Researcher: The design is an 88-residue minibinder against a tail fiber protein.

The target sequence is: MHHHHHHSSGLVPRGSGMKETAAAKFERQHMDSPDLGTDDDDLAMGHVLQLESASDKAHYILSKDGNRNNWYIGRGSDNNNDCTFHSYVHGTTLTLKQDYAVVNKHFHVGQAVVATDGNIQGTKWGGKWLDAYLRDSFVAKSKAWTQVWSGSAGGGVSVTVSQDLRFRNIWIKCANNSWNFFRTGPDGIYFIASDGGWLRFQIHSNGLGFKNIADSRSVPNAIMVENE

The starting binder is: MKEVEIEIKIEVSSEEVKEILEELKEKILKFFKEKLKENLSIEELMTILAEIYGMIPGGNIEVKDDKIRVRIYEDDGRMDFYIKIKEK

A model of the two together, with the target as the first chain:
């Protein structure tokens, strides 16, 4: 916290035999009001560093490590006016173009990654890539089946079930561990010859039950219905 | 890997009906093999078999033990064929 003003910052004595410095010339051309605010317009609004080149020439701030280029920031090309932050050491680039900013590698926000192909990895979906997470979450499963009844319905027994059995795809399990498929129609009697013996069953008029007909050789013990 | 083993019983009165049933069997088996995958769930199998039922003009599908029986009626003929899925 010290006197960083130059004694020549405002004035260079005439006839001193000293050549005027660029800073002294600048201050002489912009002579301060006495001690009221030297160079305030330069400090208040301005750029403190100006990069300047011939028209349409690259101009940038270059970092070097010995003779090795490290990075640059600025206009990196004669052929466009893009503003670039480029690492030579890493090959990573951030470029400001007319309508958007571009990075040439994955972009990280903490552990999250926005990939150059547009995918996103993040802990919000279990550390997976988003396309894989969506695929796993919304992969079409086989239509789910609902068990609408379980028990034991011997010959002559009527039971109620939790869904209408009419005009449905159903599976009926019997006590011999056989499953039989039916595509049902209206209420009425249905018949199948199964390996465990034949089954005759009557769907109730409201569809919410069935009766195993007394002469059936099979004993139903579960019914599954395909979800709509 | 899963493999398919086929066993066939055919009861038909004419060669023409036999050929129709054999062609239908081949279509069903092609469809089933296209749907077969590692870790097939029981619900997926039930859905596949429901779709196969829609491919037959009449009959039924029964699953018992390790066998799937597809029974097909066509005119005065009947074909049962059994699909067994084996672990390799």
């Amino acid at each position: 916290m010290h006197h960083h003003h130059h004694h020549s910052s405002g004035l260079v004595p005439r006839g001193s035999g000293m050549k005027e410095t660029a800073a002294a010339k600048f201050e002489r051309q912009h002579m301060d009001s006495p001690d009221l605010g030297t160079d305030d317009d330069d400090l208040a609004m301005g750029h403190v560093l100006q990069l300047e080149s011939a028209s349409d020439k690259a101009h940038y701030i270059l970092s070097k490590d010995g003779n090795r280029n490290n990075w640059y920031i600025g206009r990196g090309s004669d052929n466009n006016n893009d503003c670039t932050f480029h690492s030579y050491v890493h090959g990573t680039t951030l470029t400001l173009k007319q309508d958007y900013a571009v990075v040439n590698k994955h972009f990280h926000v903490g552990q999250a990654v926005v990939a150059t192909d547009g995918n996103i990895q993040g802990t919000k979906w279990g550390g997976k890539w988003l396309d894989a997470y969506l695929r796993d979450s919304f992969v079409a499963k086989s239509k789910a089946w609902t068990q609408v009844w379980s028990g034991s319905a011997g010959g002559g027994v009527s039971v109620t079930v939790s869904q209408d059995l009419r005009f449905r795809n159903i599976w009926i399990k019997c006590a011999n561990n056989s499953w039989n498929f039916f595509r049902t129609g209206p209420d009425g009697i249905y018949f199948i010859a199964s390996d465990g013996g034949w089954l005759r069953f009557q769907i109730h008029s409201n569809g919410l039950g069935f009766k195993n007909i007394a002469d059936s050789r099979s004993v139903p013990n579960a019914i599954m219905v395909e979800n709509e | 890997m899963k493999e398919v083993e086929i066993e066939i019983k055919i009861e038909v009165s004419s060669e023409e009906v036999k050929e129709i049933l054999e062609e239908l069997k081949e279509k069903i088996l092609k469809f089933f093999k296209e749907k077969l995958k590692e870790n097939l769930s029981i619900e997926e199998l039930m859905t596949i078999l429901a779709e196969i039922y829609g491919m037959i003009p009449g009959g039924n599908i029964e699953v018992k033990d390790d066998k799937i029986r597809v029974r097909i009626y066509e005119d005065d003929g009947r074909m049962d064929f059994y699909i067994k899925i084996k672990e390799k």

How does it sit on the target?

Modeller: Binder helix 2 lays M46, L49, A50 and Y53 across an aromatic patch formed by target W145, W171, W179 and F181. Binder strand 2 pairs with a target strand, I61 and V63 making backbone hydrogen bonds to target F181 and W179. Nearby, binder E62, K64 and R69 make polar contacts around target A193 to D195. All structures and changes in binding here are computed predictions, not measurements.

Researcher: What does T47S do in helix 2?

Modeller: It is predicted to leave binding about the same, so the parent sequence, meaning the best design so far, stays as it is. Serine keeps the hydrogen bond to target W145 and loses the one to the K143 backbone, which appears dispensable.

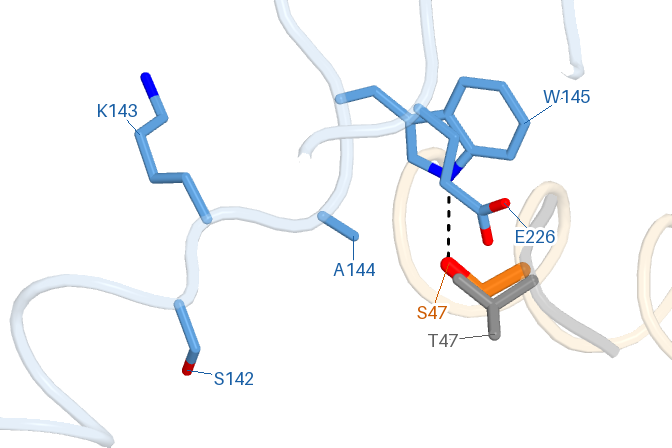
T47S near target K143 and W145, with the old side chain gray, the new one orange and target residues blue. In every panel, a dashed line is a polar contact in that particular model; only those that persist from model to model count as bonds in the text.

Researcher: And E62L/R69K, in strands 2 and 3?

Modeller: The pair is predicted to destabilize the complex greatly and is dropped. Leucine still touches target D195 but cannot hydrogen-bond to its backbone, and contacts with S178, N180 and S194 disappear. The shorter lysine loses arginine's hydrogen bond to the target A193 backbone. This design cannot separate their effects.

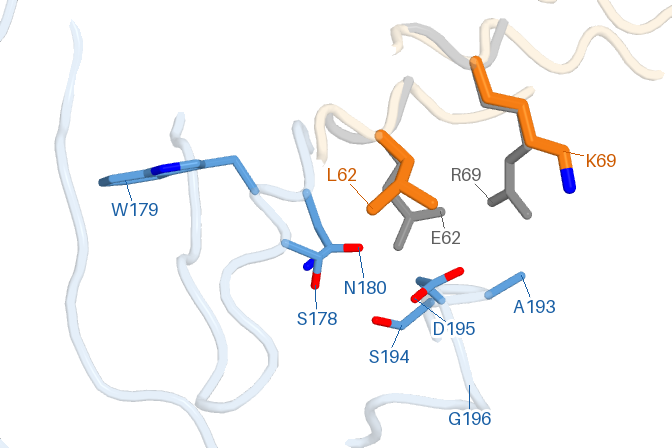
E62L/R69K beside target S178, N180, A193, S194 and D195.

Researcher: How does L49M fare in helix 2?

Modeller: It is expected to hurt, and leucine stays. Both side chains rest against target W171, so the contacts offer no clear explanation. Branched leucine may fit the ring better than flexible methionine.

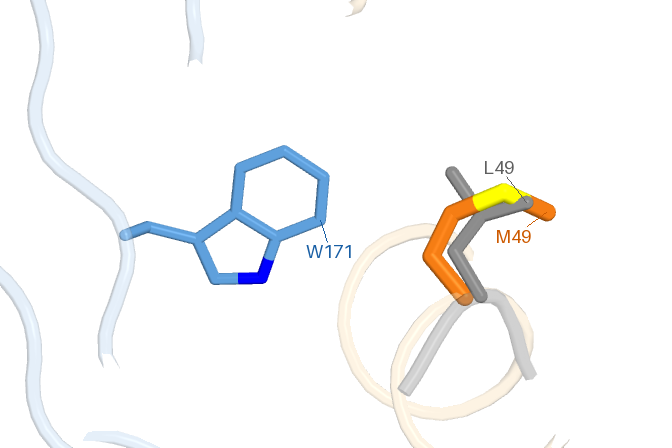
L49M next to target W171.

Researcher: What about R69W?

Modeller: That substitution is predicted to impair binding and is left behind. Tryptophan loses the hydrogen bond to the target A193 backbone and finds no lasting partner. Binder M46 gains a backbone hydrogen bond to target W171 and contact with M224, apparently without compensating.

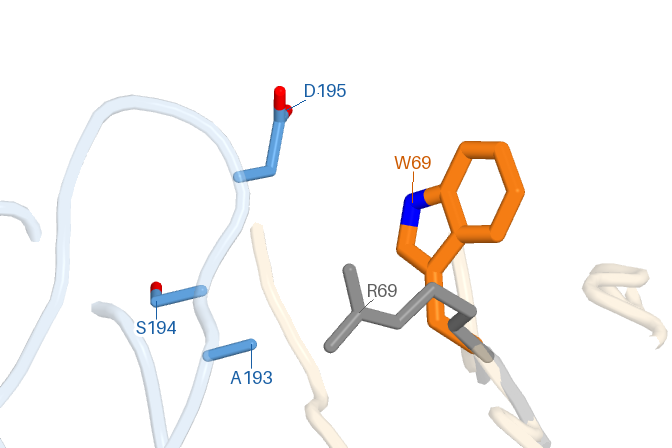
R69W with target A193, S194 and D195.

Researcher: What happens with A50M in helix 2?

Modeller: It is predicted to destabilize the complex, so alanine remains. Methionine keeps the contacts with target W145 and F181 and reaches N169 and E226 too. Other contacts appear elsewhere, but binder Y53 comes away from target R183. The extra bulk may disturb how the helix sits.

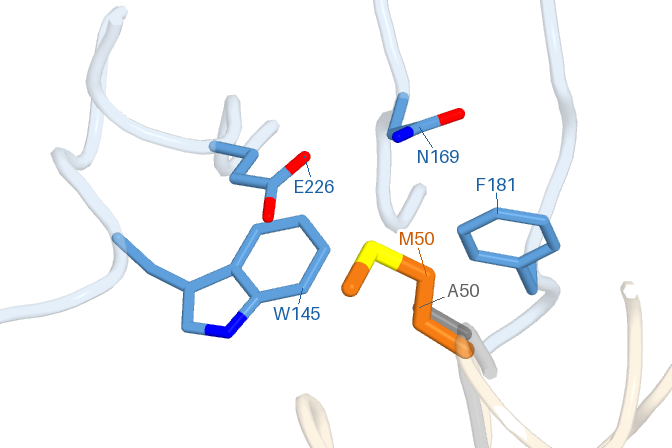
A50M among target W145, N169, F181 and E226.

Researcher: And M46L/L49Y together?

Modeller: They are expected to hurt severely, and neither is kept. In the parent sequence, M46 lies against target W145, W171 and W179, and L49 against W171. The altered binder cannot be placed reliably, so its contacts are unknown. A poor fit among the tryptophans is plausible, from either substitution or both.

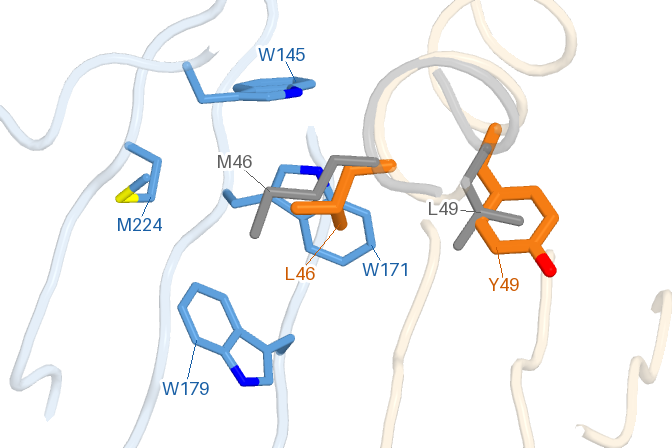
M46L/L49Y with target W145, W171 and W179.

Researcher: What comes of E44Q/I61L, in helix 2 and strand 2?

Modeller: This design is predicted to impair binding sharply and is discarded. Binder E44 has no persistent target contact, while I61 meets target W171 and pairs with the F181 backbone. That makes I61L the likelier cause, but the new binding arrangement is uncertain and neither substitution is isolated.

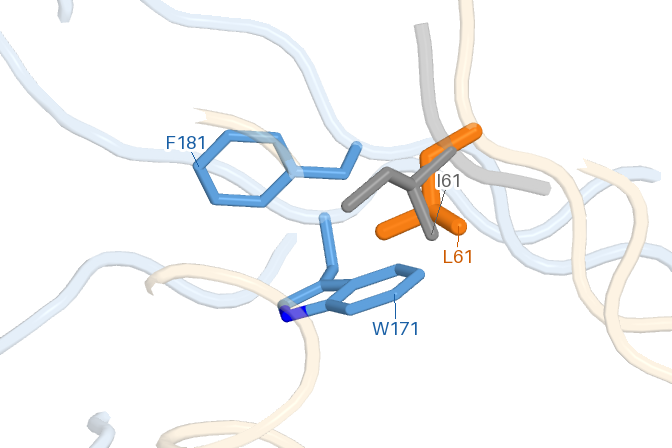
I61L beside target W171 and F181.

Researcher: What does I42M do in helix 2?

Modeller: It is predicted to improve binding and joins the parent sequence. Neither side chain holds a steady target contact in this comparison, so the contacts leave the gain unexplained.

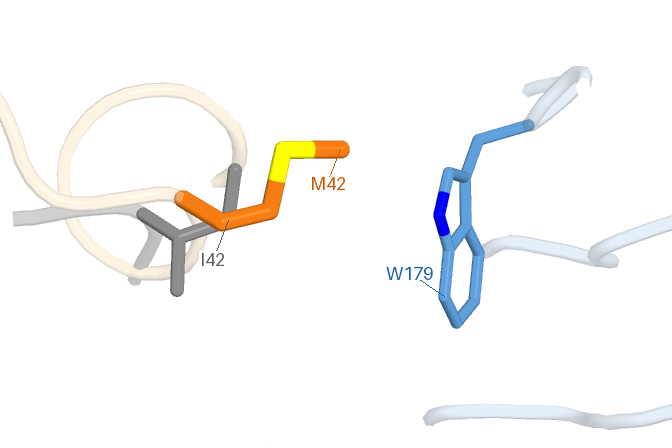
I42M with target W179.

Researcher: How about T47S/N60Q?

Modeller: Predicted binding hardly moves, and the pair is not adopted. Serine preserves the hydrogen bond to target W145. On strand 2, glutamine keeps asparagine's contact with target I192 and adds a hydrogen bond to the A193 backbone, while binder K64 reaches target N176. Added contacts need not bring a net gain.

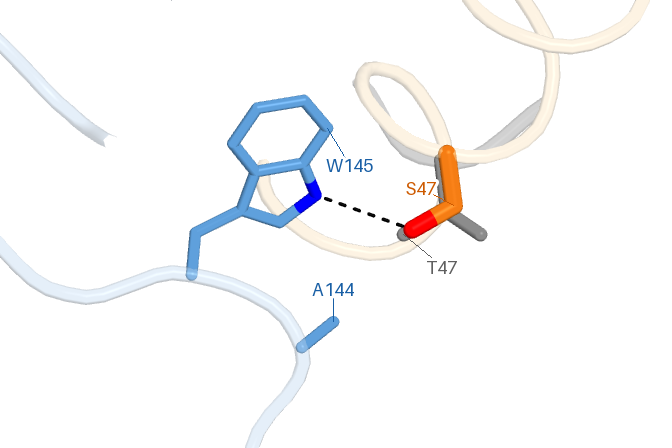
T47S near target A144 and W145.

Researcher: And A50Y/G54Y, both in helix 2?

Modeller: They are predicted to destabilize the complex strongly, so the parent sequence stands. Binder A50 nestles against target W145 and F181, with a backbone hydrogen bond to R183, which binder G54 only grazes. No dependable placement emerges for the tyrosines. Crowding seems likely and would agree with A50M, though either position could be responsible.

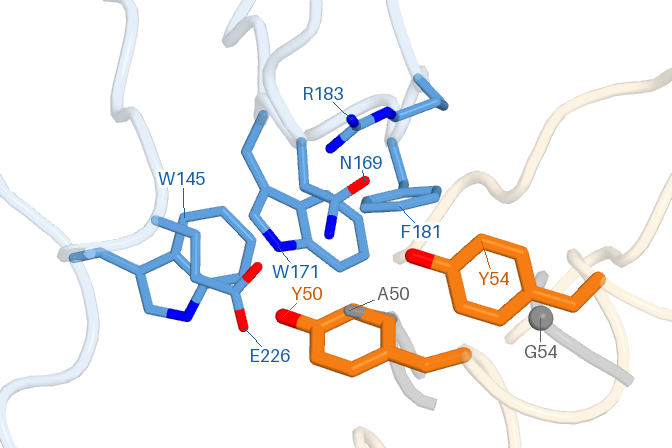
A50Y/G54Y with target W145, F181 and R183.

Researcher: What about V4I/N60Q, in strands 1 and 2?

Modeller: This pair is predicted to stabilize the complex, and both substitutions go forward alongside M42. Binder position 4 has no lasting target contact before or after, and position 60 touches target I192 either way. The contacts do not show which substitution matters.

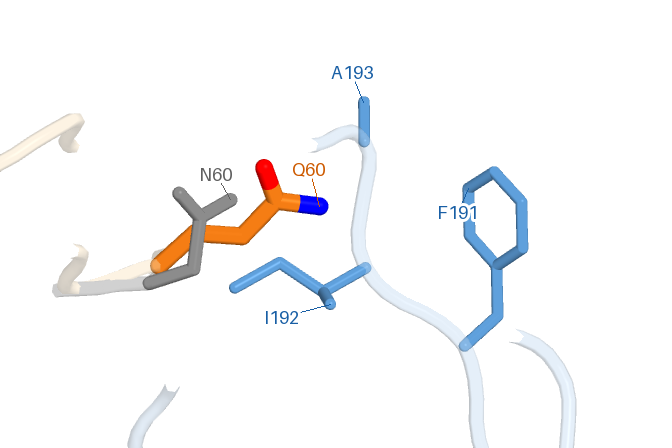
N60Q beside target F191, I192 and A193.

Researcher: What is the effect of I61S?

Modeller: It is expected to hurt badly, and isoleucine stays. The parent's I61 covers part of target W171 while its backbone bonds to F181. With serine, the binder's position becomes uncertain. Serine has the same backbone groups, so the loss of the hydrophobic side chain is the probable cause.

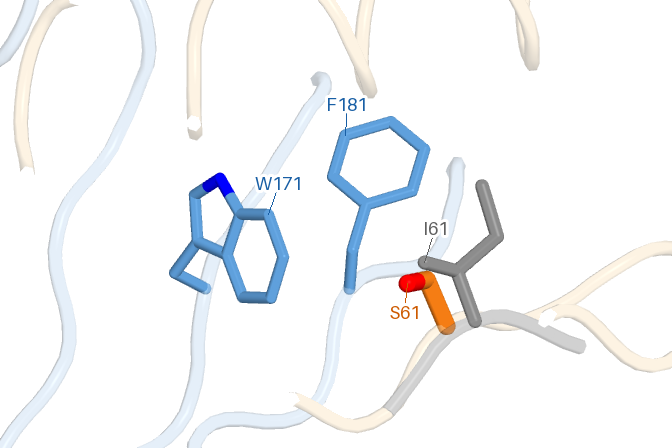
I61S with target W171 and F181.

Researcher: And next door, E62S?

Modeller: It is expected to make little difference and is not carried forward. Glutamate touches target S178 and hydrogen-bonds to S194 and the D195 backbone, whereas serine only meets N180. Binder I61 also loses its contact with target W171. The glutamate's network appears replaceable, so its loss alone probably does not explain E62L/R69K.

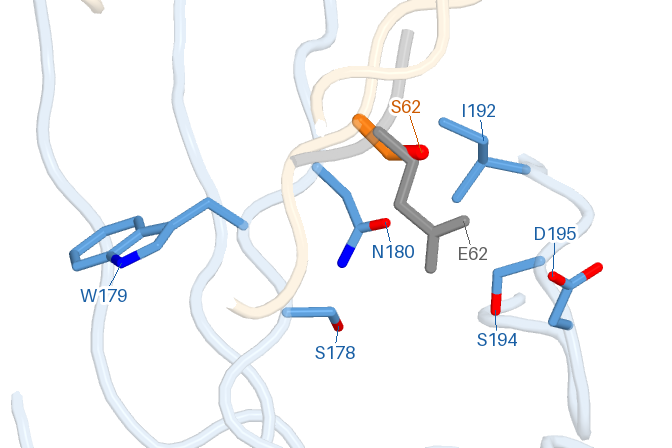
E62S among target S178, N180, S194 and D195.

Researcher: How does E43I/Q60E compare?

Modeller: It is predicted to impair binding and is set aside. In helix 2, E43 lies against target K143 and W145, while isoleucine only brushes A144, W145 and M224. Binder position 60 trades target I192 for A193 and acquires a negative charge, and binder I61 gains contact with target F181. Either the looser helix contact or the new charge could be the cost.

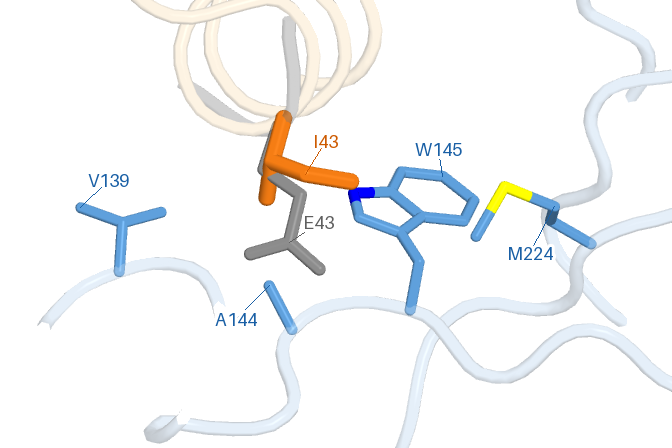
E43I near target A144, W145 and M224, with the old binder laid onto the new pose.

Researcher: What about D65H, in the loop after strand 2?

Modeller: It is predicted to destabilize the complex greatly, so aspartate remains. Both residues merely skim target N177, and the contacts do not account for the change. Aspartate often supports tight turns, so the binder's own loop may be affected.

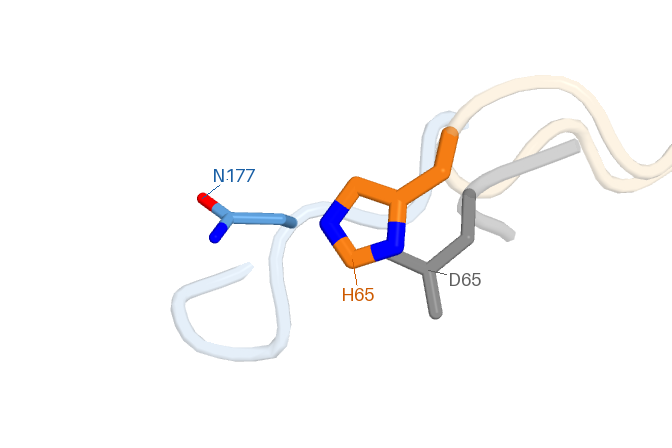
D65H next to target N177.

Researcher: What does M46Y do?

Modeller: Tyrosine is predicted to impair binding severely and is not kept. It still meets target W145 and W171 but exchanges W179 for M224. Binder M42, which touches target W179 in the current parent sequence, loses that contact. Binder E43 also leaves target W145, and binder R69 loses its bond to target A193. The rigid ring may shift the binder where methionine can bend to fit.

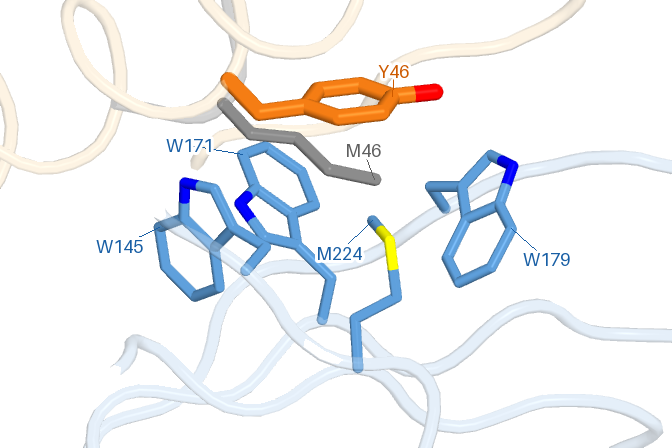
M46Y among target W145, W171, W179 and M224.

Researcher: And Q60N, restoring the starting residue?

Modeller: The reversal is expected to hurt, so Q60 stays. Glutamine rests against target I192, while the shorter asparagine makes only glancing contact with I192 and A193. Because binder I4 is unchanged, this isolates a predicted benefit from glutamine in this background, perhaps through its reach, although T47S/N60Q shows no net gain.

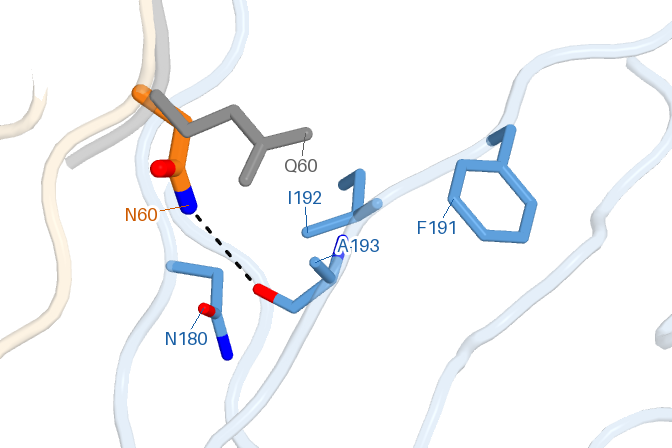
Q60N beside target I192 and A193.

Researcher: What happens with I52L in helix 2?

Modeller: It is expected to help and enters the parent sequence. Neither residue makes sustained contact with the target, so the interface supplies no explanation. Leucine generally suits a helix better than isoleucine and may steady this one.

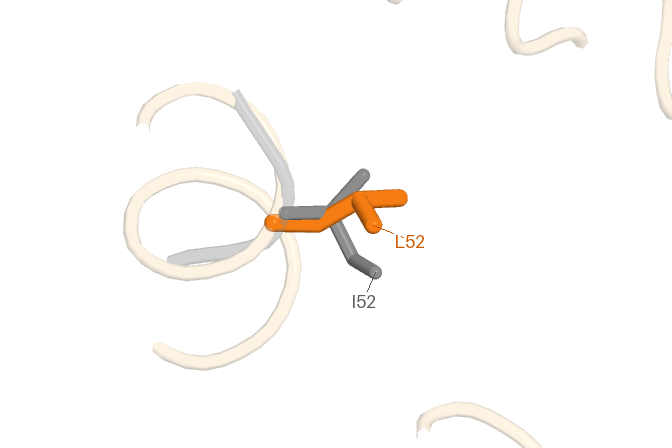
I52L, with no target residue close enough to be drawn.

Researcher: Which design is best overall?

Modeller: The one carrying V4I/I42M/I52L/N60Q. It is predicted to improve binding greatly over the start, and its interface is modelled with confidence.

Its sequence is: MKEIEIEIKIEVSSEEVKEILEELKEKILKFFKEKLKENLSMEELMTILAELYGMIPGGQIEVKDDKIRVRIYEDDGRMDFYIKIKEK

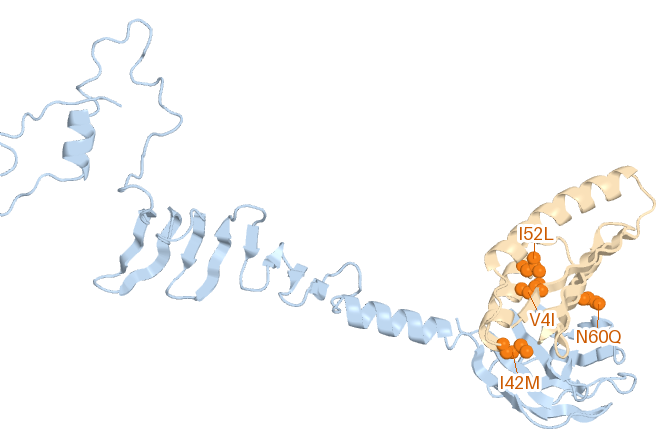
The whole final complex, with the target pale blue, the binder pale orange and side chains that differ from the start as orange spheres.

Researcher: What does this target want from a binder?

Modeller: The predictions favor a helix with closely fitted hydrophobic side chains over target W145, W171, W179 and F181. On the binder, that means flexible methionine at 46, leucine at 49 and small alanine at 50, with M42 reaching target W179 in the final model. They also favor a paired strand with isoleucine at 61, flanked by Q60 against target I192, and R69 bonding to the target A193 backbone. Binder Y53, V63 and K64, which forms a salt bridge with target D195, belong to the interface too, but no substitution tests them.

Binder positions 47 and 62 tolerate serine, while L52 and D65 are preferred despite little or no target contact. The predictions argue against an aromatic ring at 46, added bulk at 50 and a small polar residue at 61. On this surface they favor a snug fit over simply reaching more target residues.